# Lab notebook: single substitutions in a minibinder against a YCII-related protein

The target is a YCII-related domain-containing protein from Actinomycetes.

Target sequence: MKYLLLAYTSANTWTEEDVSAEEVQRICDFYAQFEKELTESGEWVGSEGLADPSHTRTVRKVGGAPVATDGPYVEAKETLVSFSIVDVASYDRAVEIAARVVDFTGETIEVRPVMQVDFGGDD

Starting binder, 64 residues: LSLRQVVIFSARAAMRLSPEEGMRYYDEAVELAGIKNEKKVKMAREILLEFGEEQEALRKAAAQ

The predicted pose of the binder on its target:
């Protein structure tokens, strides 16, 4: 079953001074091992990083009409920065995978099942 | 979006992309994030390129 992992970060979890050559190398090492293990177990689907939130537009119905506004829908201190998809046997396993990333990055991860509906494959 | 976060995205992308594609991804992500610290951007780029070359070599070794 596929799970969406939505990663959020805040202004308080990083600075430019925290990005040393050693930190860049540690990041590379972590993701190499993390993805290698999940790929070998067949649990890795993929991921993408997202552009800066200033490039976000929100479209919603206001007063009966669609309206586009700049910025994310929820104005919070935490910003959505990436998504990943894992294919795992249980929700608990998806949470365990997310916890490894949280432990390393200090970011918050929202874990949500991807709805899988069998339509019989024809339309 | 911080340089640290761009490095995270780029390290993950390097797991799948060629080194050339990975560096285009990194350069685009830096531009989209509006990061202006050129010294740190260049430092991170050099490490990510070497990382991407190592991952490509590992993928080729593992291919069947």
């Amino acid at each position: 079953m596929k799970y969406l992992l939505l990663a959020y970060t805040s202004a308080n979890t990083w600075t430019e001074e925290d990005v040393s050559a050693e930190e860049v190398q540690r990041i590379c090492d972590f993701y190499a091992q993390f993805e290698k293990e999940l790929t070998e177990s067949g649990e890795w689907v993929g991921s993408e990083g997202l552009a800066d939130p200033s490039h976000t537009r929100t479209v919603r119905k206001v007063g009966g009409a669609p309206v586009a506004t700049d910025g994310p829908y929820v104005e919070a201190k935490e910003t959505l920065v990436s998504f990943s998809i894992v294919d795992v046997a249980s929700y608990d396993r998806a949470v365990e995978i997310a916890a490894r990333v949280v432990d390393f990055t200090g970011e918050t991860i929202e874990v949500r099942p991807v709805m899988q509906v069998d339509f019989g494959g024809d339309d | 979006l911080s340089l640290r976060q761009v490095v995270i995205f780029s390290a993950r992308a390097a797991m799948r992309l060629s080194p050339e594609e990975g560096m285009r991804y990194y350069d685009e992500a830096v531009e989209l994030a509006g990061i202006k610290n050129e010294k740190k951007v260049k430092m991170a780029r050099e490490i990510l390129l070497e990382f991407g070359e190592e991952q490509e070599a590992l993928r080729k070794a593992a291919a069947q």

Every structure and every effect on binding reported here comes from computation; nothing has been measured at the bench.

## 1. Q5R

Predicted binding affinity following Q5R turns out about the same, so the starting design stays the reference. Position 5 lies near the start of the binder's helix 1. In the reference, Q5 rests against the target's V81 and hydrogen-bonds to the target's E107. In the mutant, R5 keeps the V81 contact and forms a salt bridge with E107. Arginine's positive charge suits the acidic E107, but Q5 already makes a polar contact there, which may be why the exchange brings no visible gain.

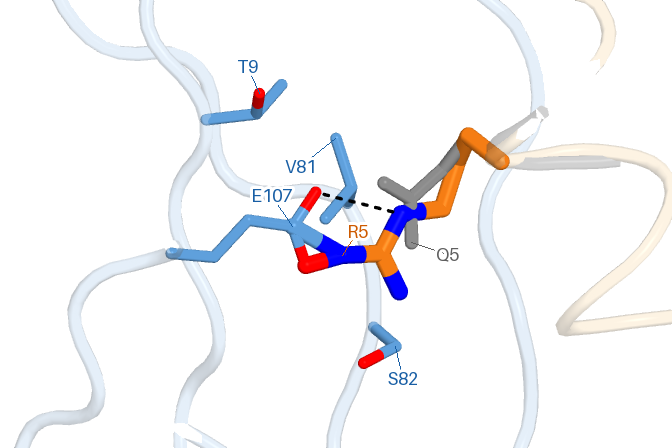
Close-up of Q5R, with the old side chain in gray, the new one in orange and target residues T9, V81, S82 and E107 in blue. These views use one predicted model apiece and draw its polar contacts as dashes; some don't hold up in repeat predictions, and the text doesn't count them.

## 2. L32Y

Modelled binding with L32Y holds at about the level of the reference, which remains the starting design. Position 32 is on helix 2 of the binder. L32 sits against the target's A51 and H55, and its backbone hydrogen-bonds to H55. In the mutant, Y32 reaches H55 with a side-chain hydrogen bond and lies against D52 and H55, giving up A51. Elsewhere, the binder's L1 loses both its contacts with D52, and R4 no longer touches V19. Tyrosine is both aromatic and polar, so it can plausibly replace leucine's contact with H55, and the new bond may be offset by the losses nearby.

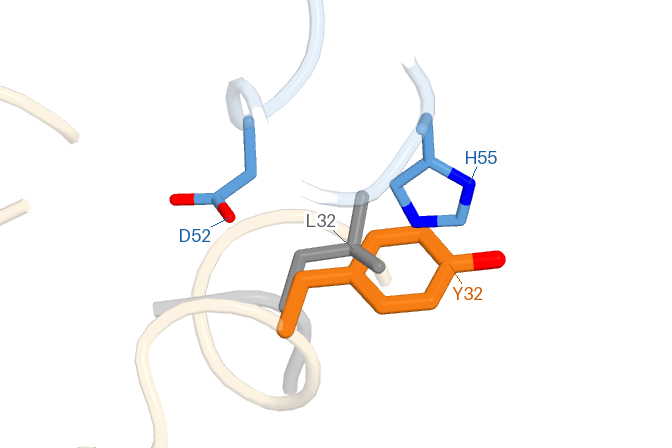
Close-up of L32Y, with the old binder laid onto the new pose and target residues D52 and H55 drawn.

## 3. V7T

When V7T is modeled, the complex with the target is essentially unaffected, and the reference does not change. V7 is on helix 1, against the target's helical residues V24 and I27. T7 touches the same two residues. Threonine is close to valine in size, so it probably fills the same space, although it is more polar. Around it, the binder's R4 gains a hydrogen bond to the backbone of F104 and Q5 exchanges E107 for T9, while L1 again loses its hold on D52. These shifts come with no net change in the prediction.

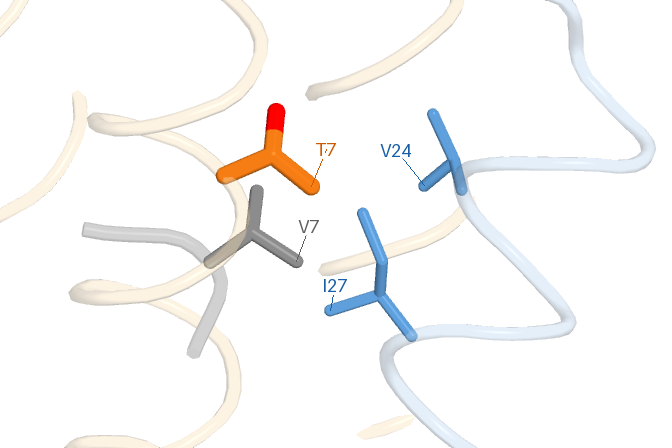
Close-up of V7T, with target residues V24 and I27 drawn.

## 4. K40N

K40N is worth a look, because it doesn't appreciably move predicted binding to the target; the starting design is still the reference. Position 40 is on helix 3 of the binder, facing a target loop rich in acidic residues. The side chain of K40 hydrogen-bonds to the backbone of E16 and V19. The shorter N40 bonds to D18 instead, and the neighboring N37 of the binder also picks up D18. One polar arrangement seems to stand in for another, which suggests that this loop accepts more than one kind of polar partner.

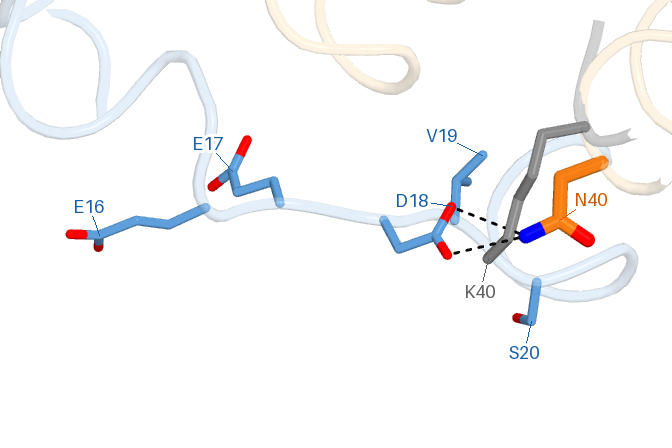
Close-up of K40N, with target residues E16, E17, D18, V19 and S20 drawn.

## 5. I35T

Here I35T keeps computed binding about steady, and the reference stands. Position 35 is in the binder loop between helices 2 and 3. I35 only grazes the target's E16, whereas T35 lies against it and hydrogen-bonds to it. A polar side chain is the more natural neighbor for a glutamate, yet the added contact earns nothing detectable. It may be offset by changes at a distance: L1 loses D52 and F9 loses G49, even as R4, R12 and M15 each gain a contact.

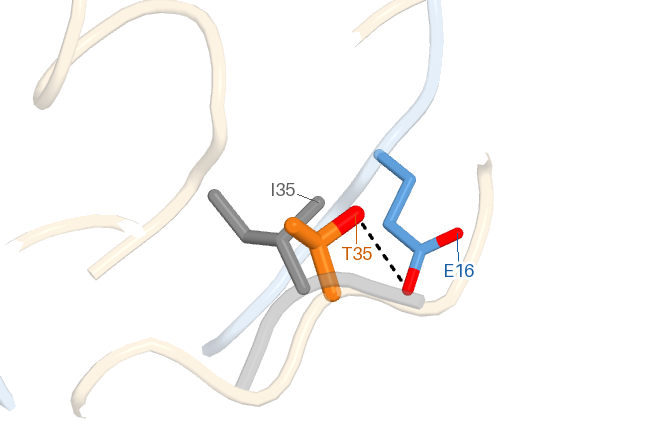
Close-up of I35T, with the old binder laid onto the new pose and target residue E16 drawn.

## 6. S2D

On the matter of S2D, predicted binding is more or less unaffected, and the starting design remains the reference. S2 is in the short loop ahead of helix 1, beside the target's W14. D2 keeps that one contact and adds no other. The added negative charge finds no basic partner on the target, which fits the lack of gain. Small losses appear elsewhere, among them the contact between F9 and G49 and the backbone bond from L32 to H55.

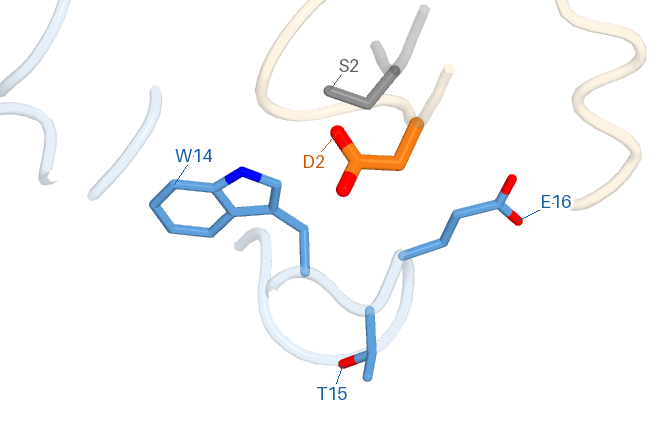
Close-up of S2D, with target residues W14, T15 and E16 drawn.

## 7. R12S

Predicted affinity following R12S turns out about unchanged, leaving the reference as it was. R12 sits midway along helix 1 and lies against the target's Y31. The much smaller S12 still touches Y31 and hydrogen-bonds to E35 and S47. Those new polar contacts may make up for the lost bulk and charge of arginine. The only loss elsewhere is L1's contact with D52.

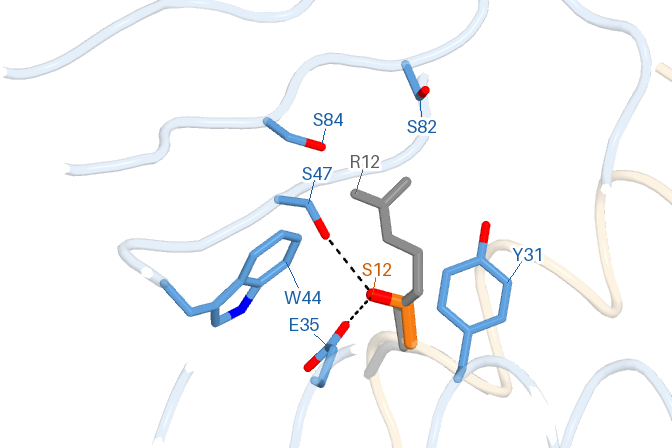
Close-up of R12S, with target residues Y31, E35, W44, S47, S82 and S84 drawn.

## 8. L1M

Binding with L1M improves by a large margin in the predictions, and this mutant becomes the new reference. Position 1 is the binder's first residue, in the loop before helix 1. L1 lies against the target's D52 and V81, and its backbone bonds to D52. M1 has no lasting contact with the target at all. Other residues rearrange: R4 hydrogen-bonds to the backbone of F104, Q5 turns from E107 to T9, and R12 reaches S82, while F9 loses G49 and L32 loses its backbone bond to H55. The contacts do not explain a gain of this size, and its cause stays open.

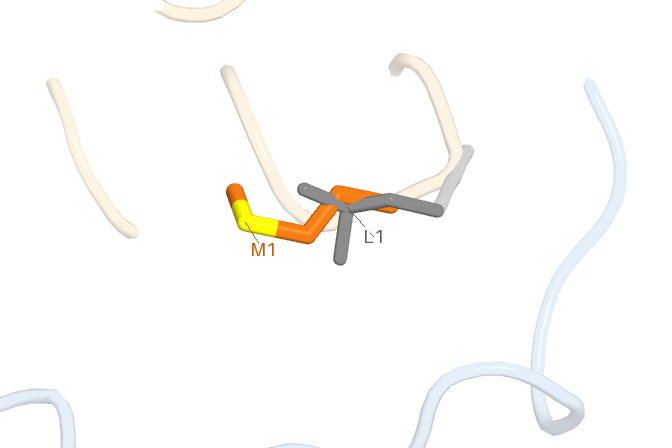
Close-up of L1M, with the old binder laid onto the new pose and no target residue near enough to be drawn.

## 9. Q5R

When Q5R is modeled again, now on the reference carrying L1M, the complex is destabilized, and the reference is kept. In this reference, Q5 hydrogen-bonds to the target's T9. R5 moves to V81 and E107, the same pair it meets in the starting design, where the substitution is neutral. Here R4 loses its bond to the backbone of F104, I8 loses T105 and A11 loses Y31, although M1 now touches A51 and D52. The salt bridge with E107 apparently does not repay what is given up, so a well-matched charge pair is no guarantee of a better prediction.

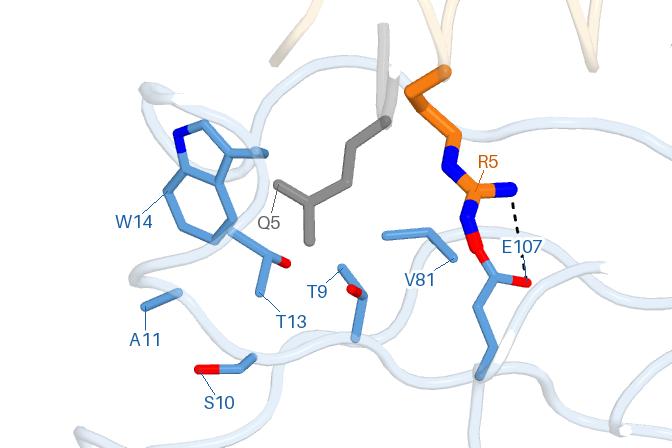
Close-up of Q5R in the L1M background, with target residues T9, S10, A11, T13, W14, V81 and E107 drawn.

## 10. M15H

M15H is worth a look, because it impairs predicted binding to the target; the L1M design is still the reference. Position 15 is in the second half of helix 1. M15 lies across Y31, A32 and E35 of the target, and H15 keeps only E35. Histidine is more polar than methionine and probably makes a poorer partner for the greasy part of this surface. The neighboring R16 also loses its salt bridge with E35 and its hydrogen bond to S47, which may add to the damage.

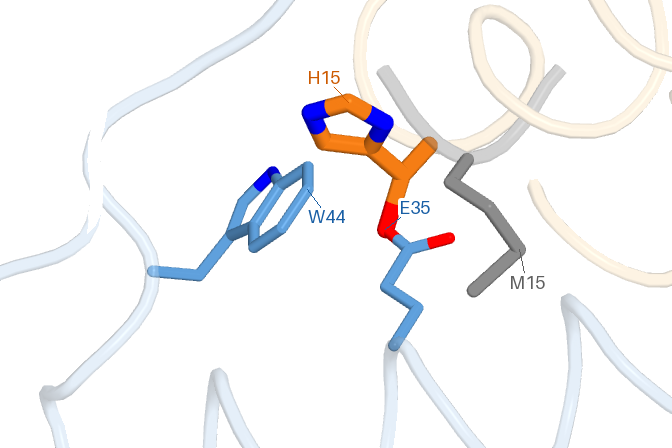
Close-up of M15H, with the old binder laid onto the new pose and target residues E35 and W44 drawn.

## 11. F9N

Here F9N raises predicted binding plainly, and the mutant, which carries both L1M and F9N, becomes the reference. Position 9 is on helix 1, near strand residues of the target. F9 has only a marginal contact with L50. N9 lies against G49, and its side chain hydrogen-bonds to the backbone of V81. A small polar side chain can pair with exposed strand backbone in a way that phenylalanine cannot, and this is the likeliest reason for the gain. M1 also settles onto D52 and V81, while R4 and Q5 lose their bonds to F104 and T9.

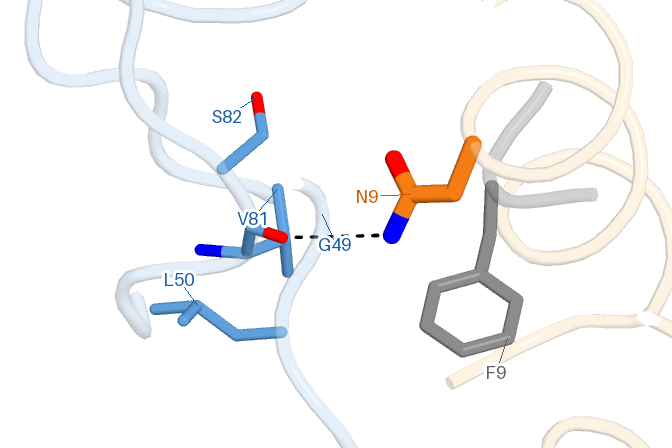
Close-up of F9N, with target residues G49, L50, V81 and S82 drawn.

## 12. F51L

On the matter of F51L, computed binding is about level with the reference, which is retained. F51 is on helix 3, against the target's C28 and A32. L51 keeps C28 and loses A32, as expected of a smaller side chain. It is still hydrophobic, which may be enough at this spot. A11 gains Y31, and M43 loses V19.

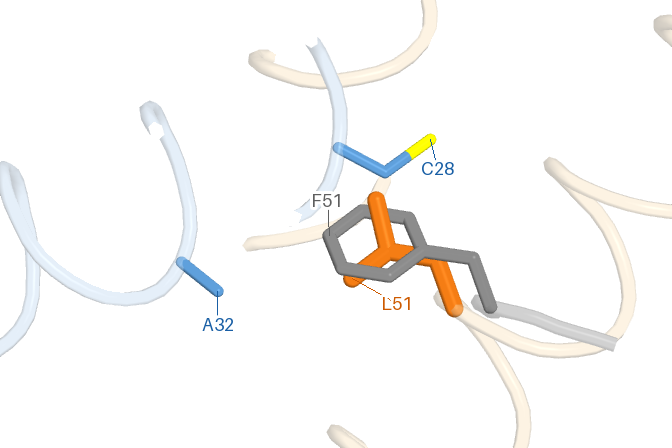
Close-up of F51L, with target residues C28 and A32 drawn.

## 13. A11I

Predicted binding affinity following A11I turns out much the same, and the reference holds. A11 is on helix 1, touching the target's C28. The larger I11 reaches I27 as well. However, V7 gives up I27 and I47 gives up Q25, so the extra bulk may partly replace contacts that its neighbors already make.

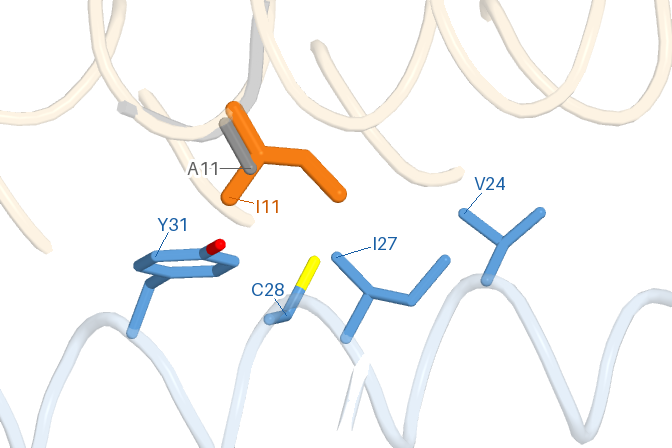
Close-up of A11I, with target residues V24, I27, C28 and Y31 drawn.

## 14. N37Y

Binding with N37Y holds at about the same predicted level, with no change of reference. N37, in the loop before helix 3, lies against the target's E16. Y37 leaves E16 and hydrogen-bonds to the backbone of T15. One modest contact replaces another, and M43 loses V19, so tyrosine's size brings no evident advantage.

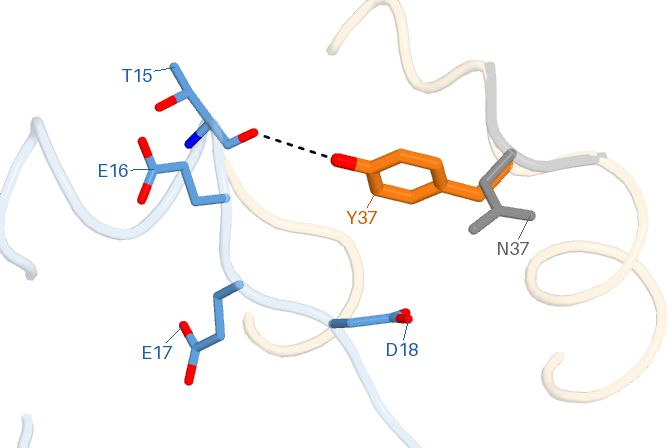
Close-up of N37Y, with target residues T15, E16, E17 and D18 drawn.

## 15. L32Y

When L32Y is modeled on the current reference, the complex is again about as stable as before, and the reference stays. L32 touches H55 and bonds to it through its backbone. Y32 keeps both contacts and adds A51. This time the tyrosine side chain makes no hydrogen bond to H55, yet the outcome matches that of the earlier L32Y mutant. Position 32 seems to tolerate either side chain.

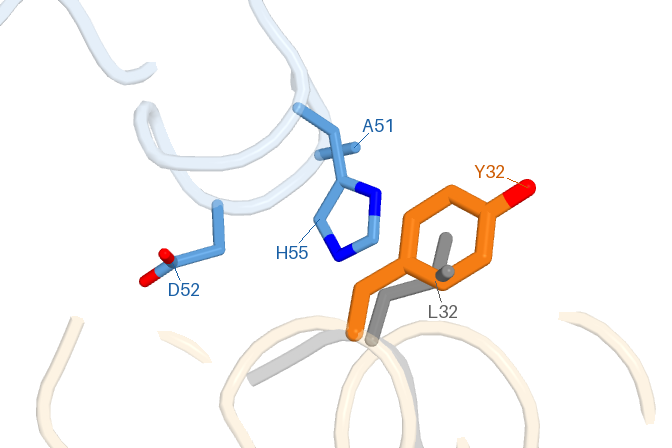
Close-up of L32Y in the current reference, with target residues A51, D52 and H55 drawn.

## 16. F51E

F51E is worth a look, because it doesn't noticeably move predicted binding to the target, and the reference is unchanged. E51 keeps the contact with C28, loses A32 and places its negative charge near the target's D29. Like charges repel, so a penalty might be expected, but none shows. Since F51L is neutral too, position 51 probably contributes little through its aromatic ring.

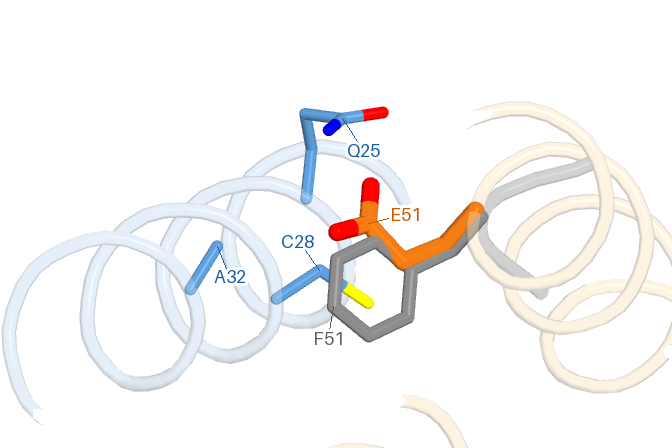
Close-up of F51E, with target residues Q25, C28 and A32 drawn.

## The final design

The best design overall is the mutant from trial 11, which differs from the start by L1M and F9N and is predicted to bind far better.

Final binder: MSLRQVVINSARAAMRLSPEEGMRYYDEAVELAGIKNEKKVKMAREILLEFGEEQEALRKAAAQ

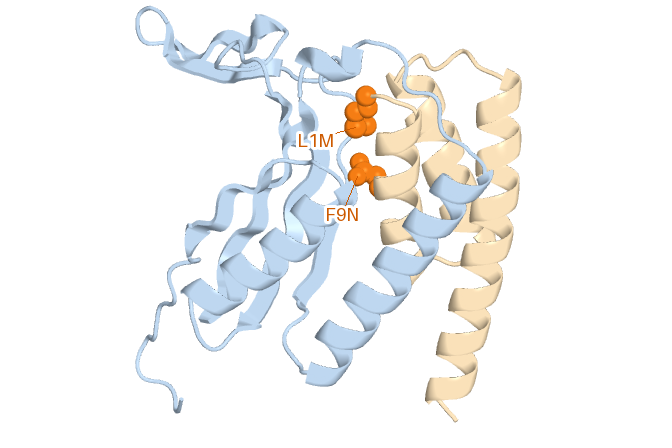
The whole final complex, with the target in pale blue, the binder in pale orange and the side chains that differ from the start shown as orange spheres.

## What this target wants from a binder

The predictions favor a binder whose helices 1 and 3 cover the target's helical surface around V24, I27, C28, Y31 and A32. In the final model V7, I8, M15, M43 and I47 do much of this work with hydrophobic side chains. Of these, only positions 7 and 15 were tried. Threonine serves as well as valine at 7, so size may matter more there than greasiness, while at 15 methionine is favored over histidine.

Beside the strands, position 9 favors a small polar side chain that can bond to the backbone of V81; asparagine is preferred to phenylalanine. Position 1 favors methionine over leucine by a wide margin, for reasons the contacts leave unclear. At position 5, glutamine is the safer choice: arginine pairs with E107 both times, yet it is neutral in one background and harmful in the other.

Several positions look forgiving. Leucine and tyrosine are equivalent at 32, alanine and isoleucine at 11, and phenylalanine, leucine and glutamate at 51. Near the acidic loop, lysine or asparagine serves at 40, and asparagine or tyrosine at 37. The untested R4 and R16 form salt bridges with E23 and E48 in the final model, which makes them reasonable to keep.

What the predictions advise against is trading away the broad hydrophobic contact at 15, or counting a new salt bridge or hydrogen bond as a gain in itself. Several mutants here add one and bind no better in the model.